# Fitting a minibinder to a CHAD domain, swap by swap

The target is a CHAD domain-containing protein from Ignisphaera, and the sequence here may cover just one domain. The site is a mostly helical surface that mixes charged and nonpolar side chains.

Target sequence: MIEQVNEVIKKLELAVNRHSMRVKQCKKALREYRRGAATDEDVRNSIAKLLRASKAIRKLLEQLNEYSHFDALDGEASERLHLLAFFISEVSVNEELELWHNILTDSNTIIGVEDLHAQLEHLEQLRQLAHKLFDKTKR

The binder has 65 residues, forming two helices joined by a long acidic loop.

Starting binder: MSRRRRRLLKLAKKLYPRMKAYEAADDDDDDDDDDDDDDDDAEDDEEEFLRRVEKALDRLEARYD

Predicted structure:
């Protein structure tokens, strides 16, 4: 039980870092696309990687929110989760939202409206899961 | 407010090296289509990471005034 939570914490730390990298890569692909140095396929490929990274965070948050014994968690693990929950809700989600807003103002040939709507709903769920975990790991 | 800010910044300083250590040691199953190394990964700068956390903290603090 406690070993499984520590494994998920490690996976979550990796997933959060990877998500940050994918957001930066998407921003770079958009800049190159706008100046004619990259194709719309390059941007779509970077978006696909971002969507997978965003989904990985949600899966891990869902696993963590099913635990009921957070007060049995050691202090270091609780602190790691507390920061990760804050970082996801206040940094990761907001940075991805900013990217989608930026894409919306340019072109809908890169991502379909239905797919974008689904992703915005996913991000709201991600924020709610992160807030819930943040509250569970308060000391 | 400053108590929460200091604690979260302290935790963020502990988190950064863990995240970078996992990236260096682990191979990535979800990313099999793309052989390009991420050259812009040169942004593993701890100061930039901490600025992102500080920006989030500033935003949070503005909501409580």
């Amino acid at each position: 039980m406690i070993e499984q939570v520590n494994e998920v914490i490690k996976k979550l730390e990796l997933a959060v870092n990877r998500h940050s990298m994918r957001v930066k890569q998407c921003k770079k692909a958009l800049r190159e696309y706008r100046r004619g140095a990259a194709t719309d396929e390059d941007v779509r490929n970077s978006i696909a990687k971002l969507l997978r990274a965003s989904k990985a965070i949600r899966k891990l948050l869902e696993q963590l929110n099913e635990y009921s014994h957070f007060d049995a968690l050691d202090g270091e693990a609780s602190e790691r989760l507390h920061l990760l929950a804050f970082f996801i809700s206040e940094v990761s989600v907001n940075e991805e939202l900013e990217l989608w807003h930026n894409i919306l103002t340019d072109s809908n040939t890169i991502i379909g409206v239905e797919d974008l709507h689904a992703q915005l709903e996913h991000l709201e769920q991600l924020r709610q899961l992160a807030h819930k975990l943040f509250d569970k790991t308060k000391r | 407010m400053s108590r929460r800010r200091r604690r979260l910044l302290k935790l963020a300083k502990k988190l950064y090296p863990r995240m970078k250590a996992y990236e260096a040691a682990d191979d990535d199953d979800d990313d099999d289509d793309d052989d390009d190394d991420d050259d812009d990964d040169a942004e593993d700068d701890e100061e930039e990471f901490l600025r992102r956390v500080e920006k989030a903290l500033d935003r949070l603090e503005a909501r409580y005034d």

All structures and binding outcomes here are computed predictions, not laboratory measurements. Each step swaps one or more binder residues and is compared with the baseline, the best design so far.

## Step 1: Glu43Asp

Glu43Asp ranks about the same, so the baseline stays. This loop glutamate only grazes the target's Lys24, perhaps leaving little to lose by shortening it, though the variant's placement is uncertain.

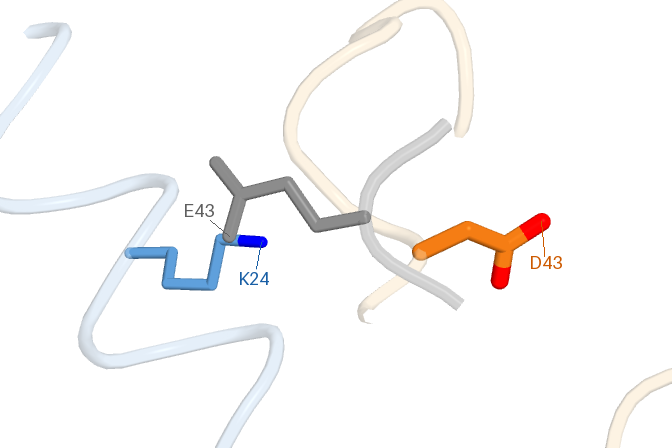
Glu43Asp is shown near target Lys24, with the old side chain gray, the new one orange and target residues blue. Throughout, dashed lines are the polar contacts of just the one model drawn; only those that persist from model to model count as bonds in the text.

## Step 2: Leu8Ser + Ala12Trp + Lys20Met + Arg59Leu

Predicted binding is weaker with Leu8Ser + Ala12Trp + Lys20Met + Arg59Leu, and the set is dropped. In the binder's first helix, Leu8 rests on target Phe86 and Ala12 on target Leu83, while the other two residues make marginal contact. The variant cannot be placed reliably. Serine may give up nonpolar packing and tryptophan may crowd the interface, but neither effect is isolated.

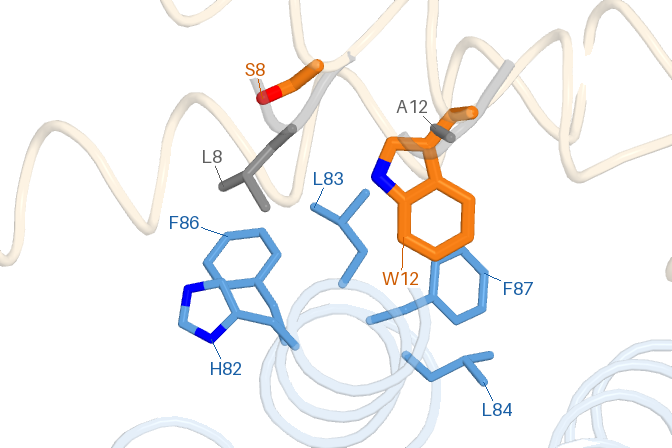
Ala12Trp and Leu8Ser appear with target His82, Leu83, Leu84, Phe86 and Phe87.

## Step 3: Leu8Tyr

Leu8Tyr ranks better and becomes the baseline. Tyrosine keeps leucine's contact with target Phe86, extends to target His82 and Phe134, and hydrogen-bonds to that histidine. A ring with a polar tip seems well suited to this aromatic cluster, even though binder Ala12 loses its packing and binder Tyr22 a hydrogen bond.

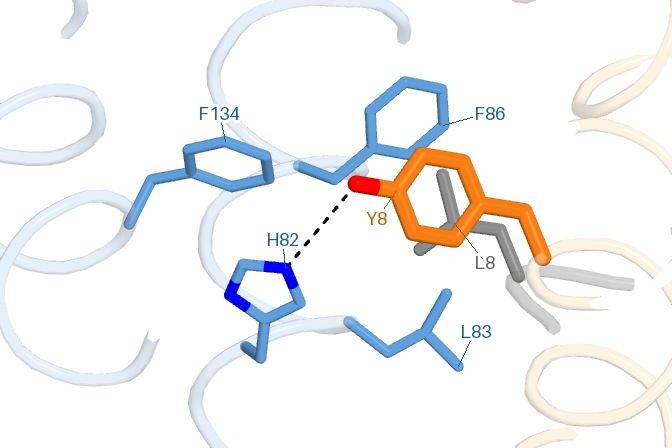
Leu8Tyr is shown among target His82, Leu83, Phe86 and Phe134.

## Step 4: Lys55Ala

Lys55Ala is computed to be unfavorable, so lysine stays. From the binder's second helix, it forms a salt bridge with target Glu98. Alanine cannot pair with that charge, a likely reason for the drop, although the variant has no dependable modelled position.

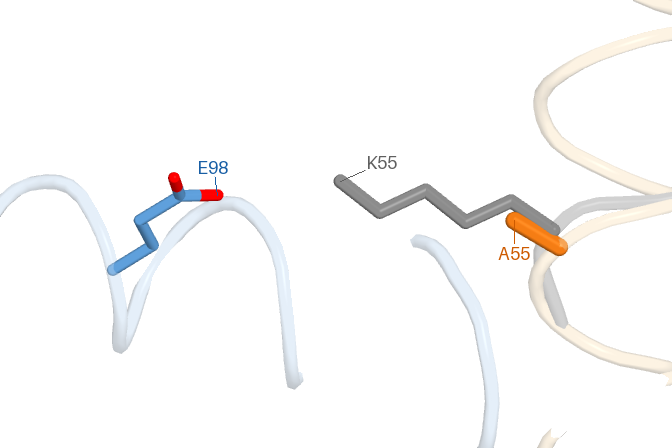
Lys55Ala is shown beside target Glu98.

## Step 5: Asp39Leu

With Asp39Leu, predicted binding is stronger, and the swap is kept. The loop aspartate has no lasting partner, whereas leucine lies against the target's Met21 and Arg22. Methionine and the carbon stem of arginine both offer nonpolar surface. Covering it apparently outweighs a lost salt bridge between binder Asp41 and target Lys28.

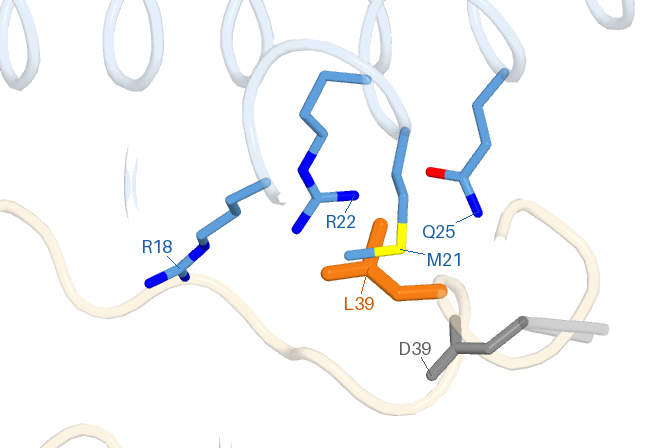
Asp39Leu appears with target Arg18, Met21, Arg22 and Gln25.

## Step 6: Lys20Tyr

Lys20Tyr ranks far worse and is discarded. This first-helix lysine only brushes target Asn17, and the variant cannot be positioned with confidence. The contacts do not explain so large a drop.

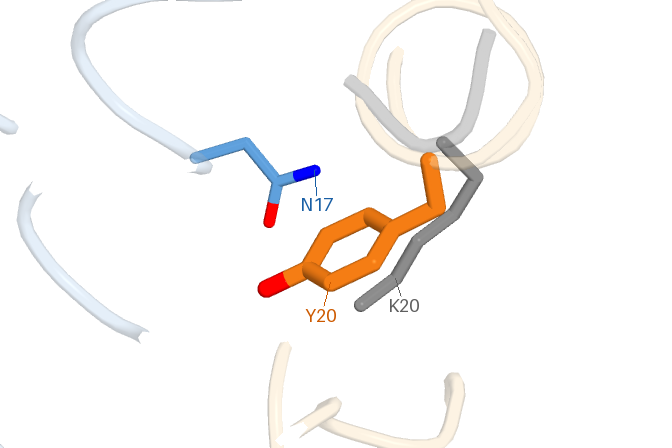
Lys20Tyr is shown near target Asn17.

## Step 7: Met19Glu

Predicted binding is much weaker with Met19Glu, so the baseline holds. Methionine reaches from the first helix to the target's Glu13, Val16 and Asn17. The new contacts are uncertain, but glutamate would plausibly put a negative charge against nonpolar surface and close to another acid.

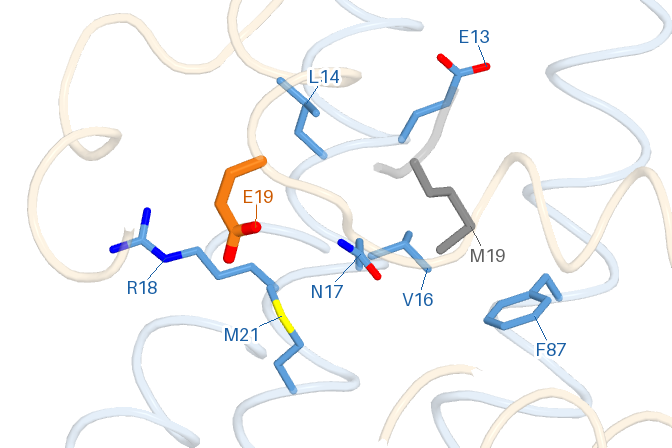
Met19Glu is laid onto the earlier design's pose, with target residues including Glu13, Val16 and Asn17.

## Step 8: Phe49Tyr

Phe49Tyr is computed to be strongly unfavorable and is left behind. The second-helix phenylalanine sits against target Phe87. Tyrosine adds only a hydroxyl, which may lack room or a hydrogen-bond partner there, though no reliable structure confirms this.

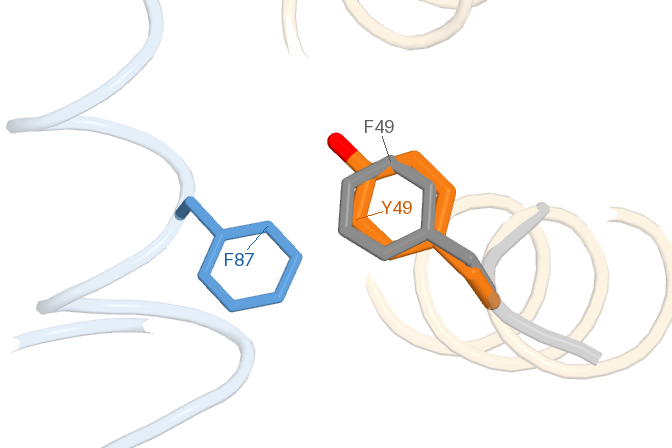
Phe49Tyr is shown beside target Phe87.

## Step 9: Ala56Gly

Ala56Gly ranks better and joins the baseline. In the second helix, alanine leans on target Glu90, while glycine only skims target Phe86, Glu90 and Val91. Removing the methyl group might let neighbors settle, but the contacts offer no clear explanation.

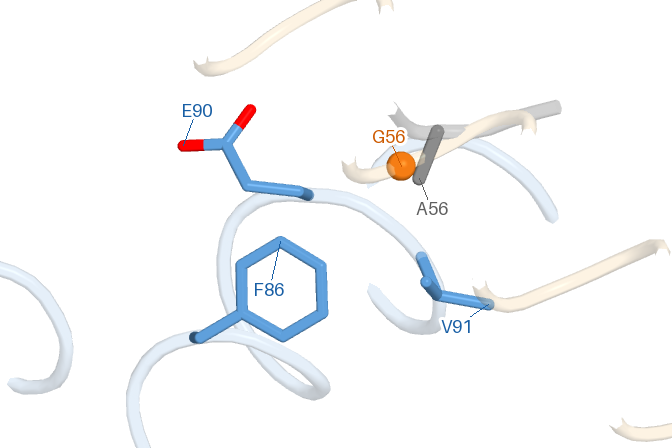
Ala56Gly appears with target Phe86, Glu90 and Val91.

## Step 10: Met19Leu + Asp27Glu + Ala42Val + Glu48Asp

Together, Met19Leu + Asp27Glu + Ala42Val + Glu48Asp rank far worse, and none is kept. Leucine loses methionine's packing with target Val16 and its backbone hydrogen bond to target Asn17. Valine reaches target Gln25 but gives up a backbone hydrogen bond to target Lys24. Binder position 48 keeps its salt bridge, and 27 remains unengaged. The losses at 19 and 42 are plausible causes, but cannot be separated.

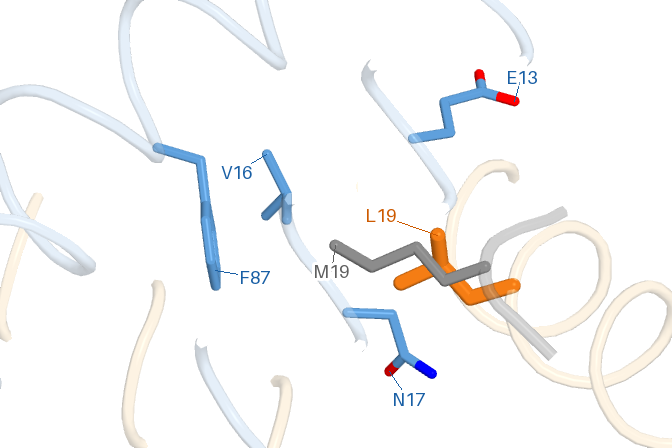
Met19Leu is shown with target Glu13, Val16, Asn17 and Phe87.

## Step 11: Asp26Gly + Asp28Thr + Asp29Tyr + Ala42Phe

Asp26Gly + Asp28Thr + Asp29Tyr + Ala42Phe is computed to be favorable, and all four loop swaps carry forward. None of the three aspartates has a stable partner. The new Tyr29 lies against the target's Lys11 and Ala56, while the glycine and threonine make little or no contact.

Binder Phe42 retains alanine's contacts with target Met21 and Lys24, backbone hydrogen bond included, and adds target Gln25 and Lys28. The two rings probably help by covering the carbon-rich parts of these side chains, but the gain belongs to the set.

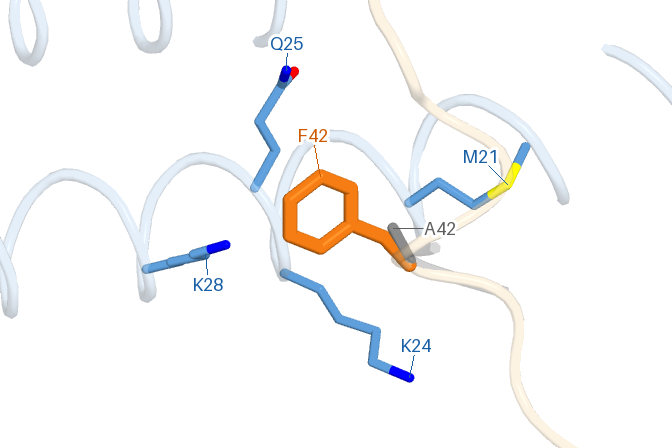
Ala42Phe appears with target Met21, Lys24, Gln25 and Lys28.

## Step 12: Leu11His + Asp27Tyr + Glu48Ala + Arg52His

Leu11His + Asp27Tyr + Glu48Ala + Arg52His makes predicted binding much weaker and is dropped. All four original residues engage the target. Binder Leu11 touches target Glu79 and Leu83, and the acids at 27 and 48 pair with target Lys10 and Lys24, respectively. Binder Arg52 hydrogen-bonds to target Ser20, rests on target Val91 and pairs with target Glu95. The variant's placement is unresolved, but removing so many charge pairs could well be costly.

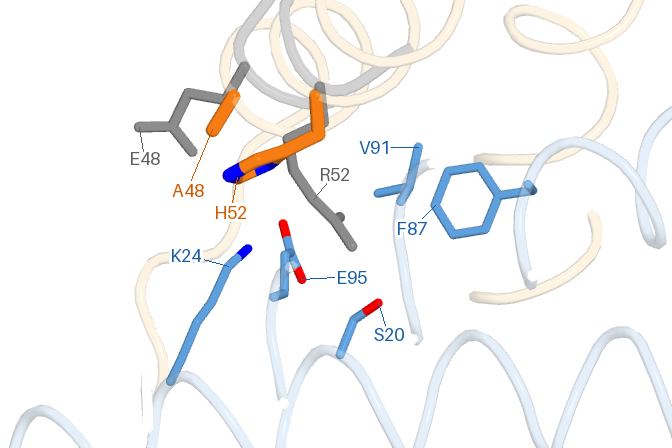
Arg52His and Glu48Ala are shown with target Ser20, Lys24, Phe87, Val91 and Glu95.

## Step 13: Arg59Tyr

Predicted binding is essentially unchanged by Arg59Tyr, so arginine stays. From the second helix, it hydrogen-bonds to the backbone of target Glu90, touches target Asn94 and forms a salt bridge with target Glu98. Tyrosine keeps only the asparagine contact, suggesting that those polar links add little net benefit.

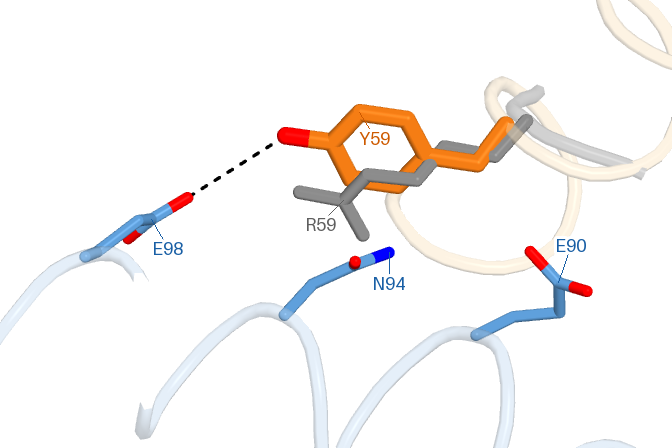
Arg59Tyr appears with target Glu90, Asn94 and Glu98.

## Step 14: Glu48Val

Glu48Val ranks worse and is set aside. The second-helix glutamate pairs with target Lys24, whereas valine finds no consistent partner. Binder Asp27 also loses its bridge to target Lys10, so poorer charge pairing is a reasonable explanation.

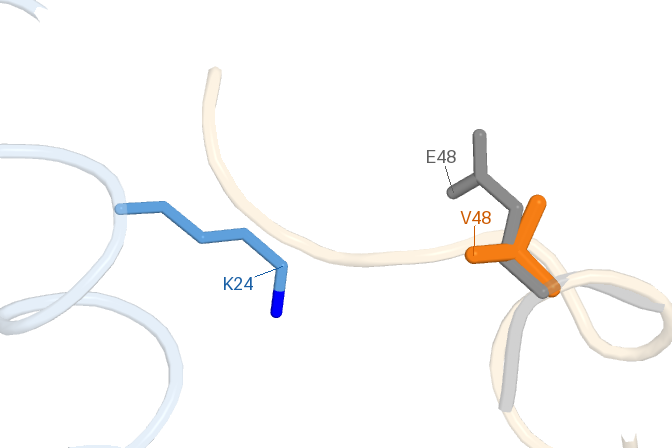
Glu48Val is shown near target Lys24.

## Step 15: Arg7Leu + Leu39Val + Asp44Tyr + Lys55Met

The combination Arg7Leu + Leu39Val + Asp44Tyr + Lys55Met is computed to be strongly unfavorable, and the baseline stands. Binder Leu39 spans the target's Arg18, Met21 and Arg22, but the shorter valine reaches only the methionine. Tyrosine at 44 trades a salt bridge with target Lys24 for packing and a hydrogen bond to the backbone of target Ser20. Position 55 loses its bridge to target Glu98, and position 7 its faint contacts. Several of these changes may contribute.

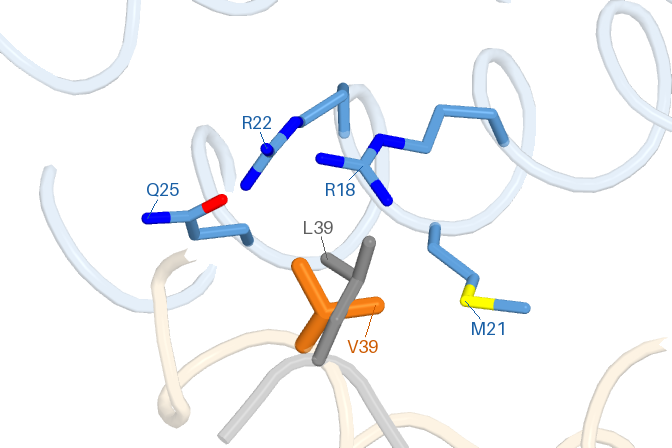
Leu39Val appears with target Arg18, Met21, Arg22 and Gln25.

## Step 16: Arg59His

Arg59His ranks about level with the baseline and is not adopted. Histidine gives up arginine's salt bridge and hydrogen bond, only glancing off target Glu90 and Asn94. As with tyrosine, the position looks tolerant.

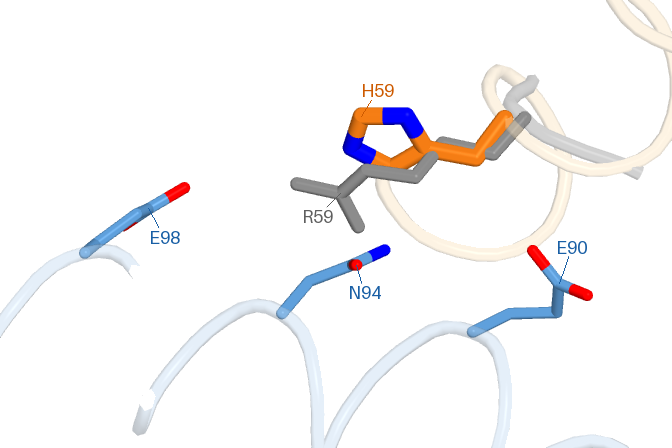
Arg59His is shown with target Glu90, Asn94 and Glu98.

## Step 17: Phe42Gln

Phe42Gln gives weaker predicted binding, so phenylalanine remains. Glutamine preserves the backbone hydrogen bond and the contacts with target Met21, Lys24 and Gln25, but misses target Lys28. Binder Tyr22 also loses its hold on target Glu13. The ring's broad nonpolar face appears to matter here.

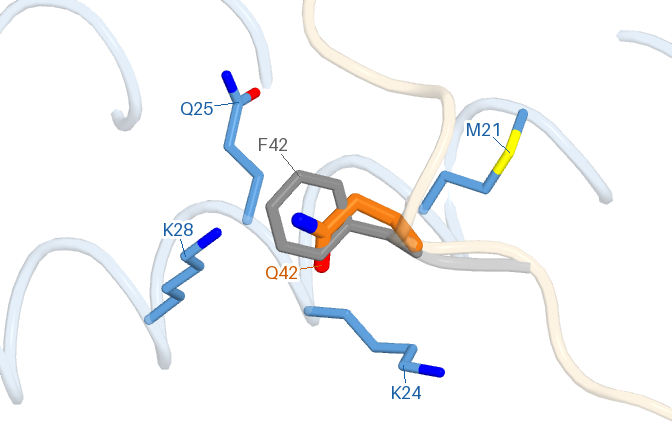
Phe42Gln appears with target Met21, Lys24, Gln25 and Lys28.

## Step 18: Leu39Asp

Leu39Asp ranks worse, and leucine is retained. Restoring aspartate removes the packing against target Arg18, Met21 and Arg22, and binder Glu23, Phe42 and Glu43 all lose touch with that methionine. Despite its arginines, this patch seems to prefer nonpolar cover from position 39, in agreement with step 5.

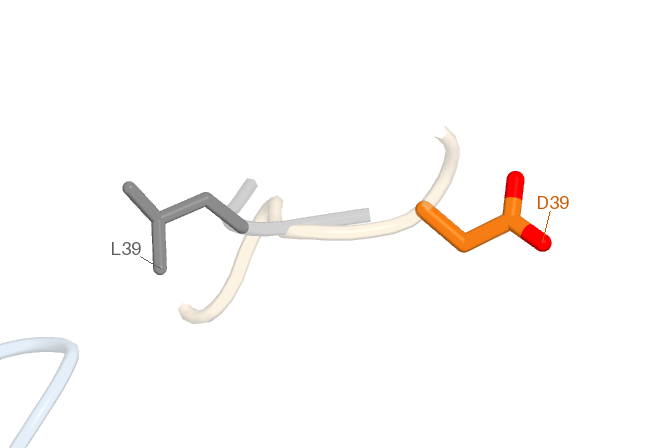
Leu39Asp is shown with the old binder laid onto the new pose.

## The final design

The best design is the one from step 11, carrying Leu8Tyr + Asp26Gly + Asp28Thr + Asp29Tyr + Asp39Leu + Ala42Phe + Ala56Gly. It ranks far better than the start, and its interface is predicted with confidence.

Final binder: MSRRRRRYLKLAKKLYPRMKAYEAAGDTYDDDDDDDDDLDDFEDDEEEFLRRVEKGLDRLEARYD

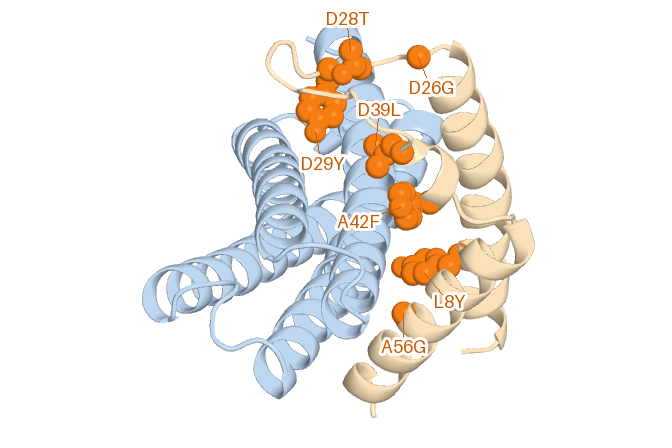
The final complex has the target in pale blue and the binder in pale orange, with side chains that differ from the start as orange spheres.

## What this target wants

On the binder's helices, the predictions favor tyrosine at 8 for the target's His82, Phe86 and Phe134, methionine at 19 against target Val16 and Asn17, and phenylalanine at 49 against target Phe87. In the loop, they favor leucine at 39 and phenylalanine at 42 around target Met21. Tyrosine at 29 may help too, though it is never tested alone.

Around this packing, they favor glutamate at 48 for target Lys24 and lysine at 55 for target Glu98. Glycine is preferred to alanine at binder position 56, while 59 accepts arginine, tyrosine or histidine.

The predictions argue against an acid at binder position 19 or 39, tyrosine at 20 or 49, glutamine at 42, and removing the charge at 48 or 55.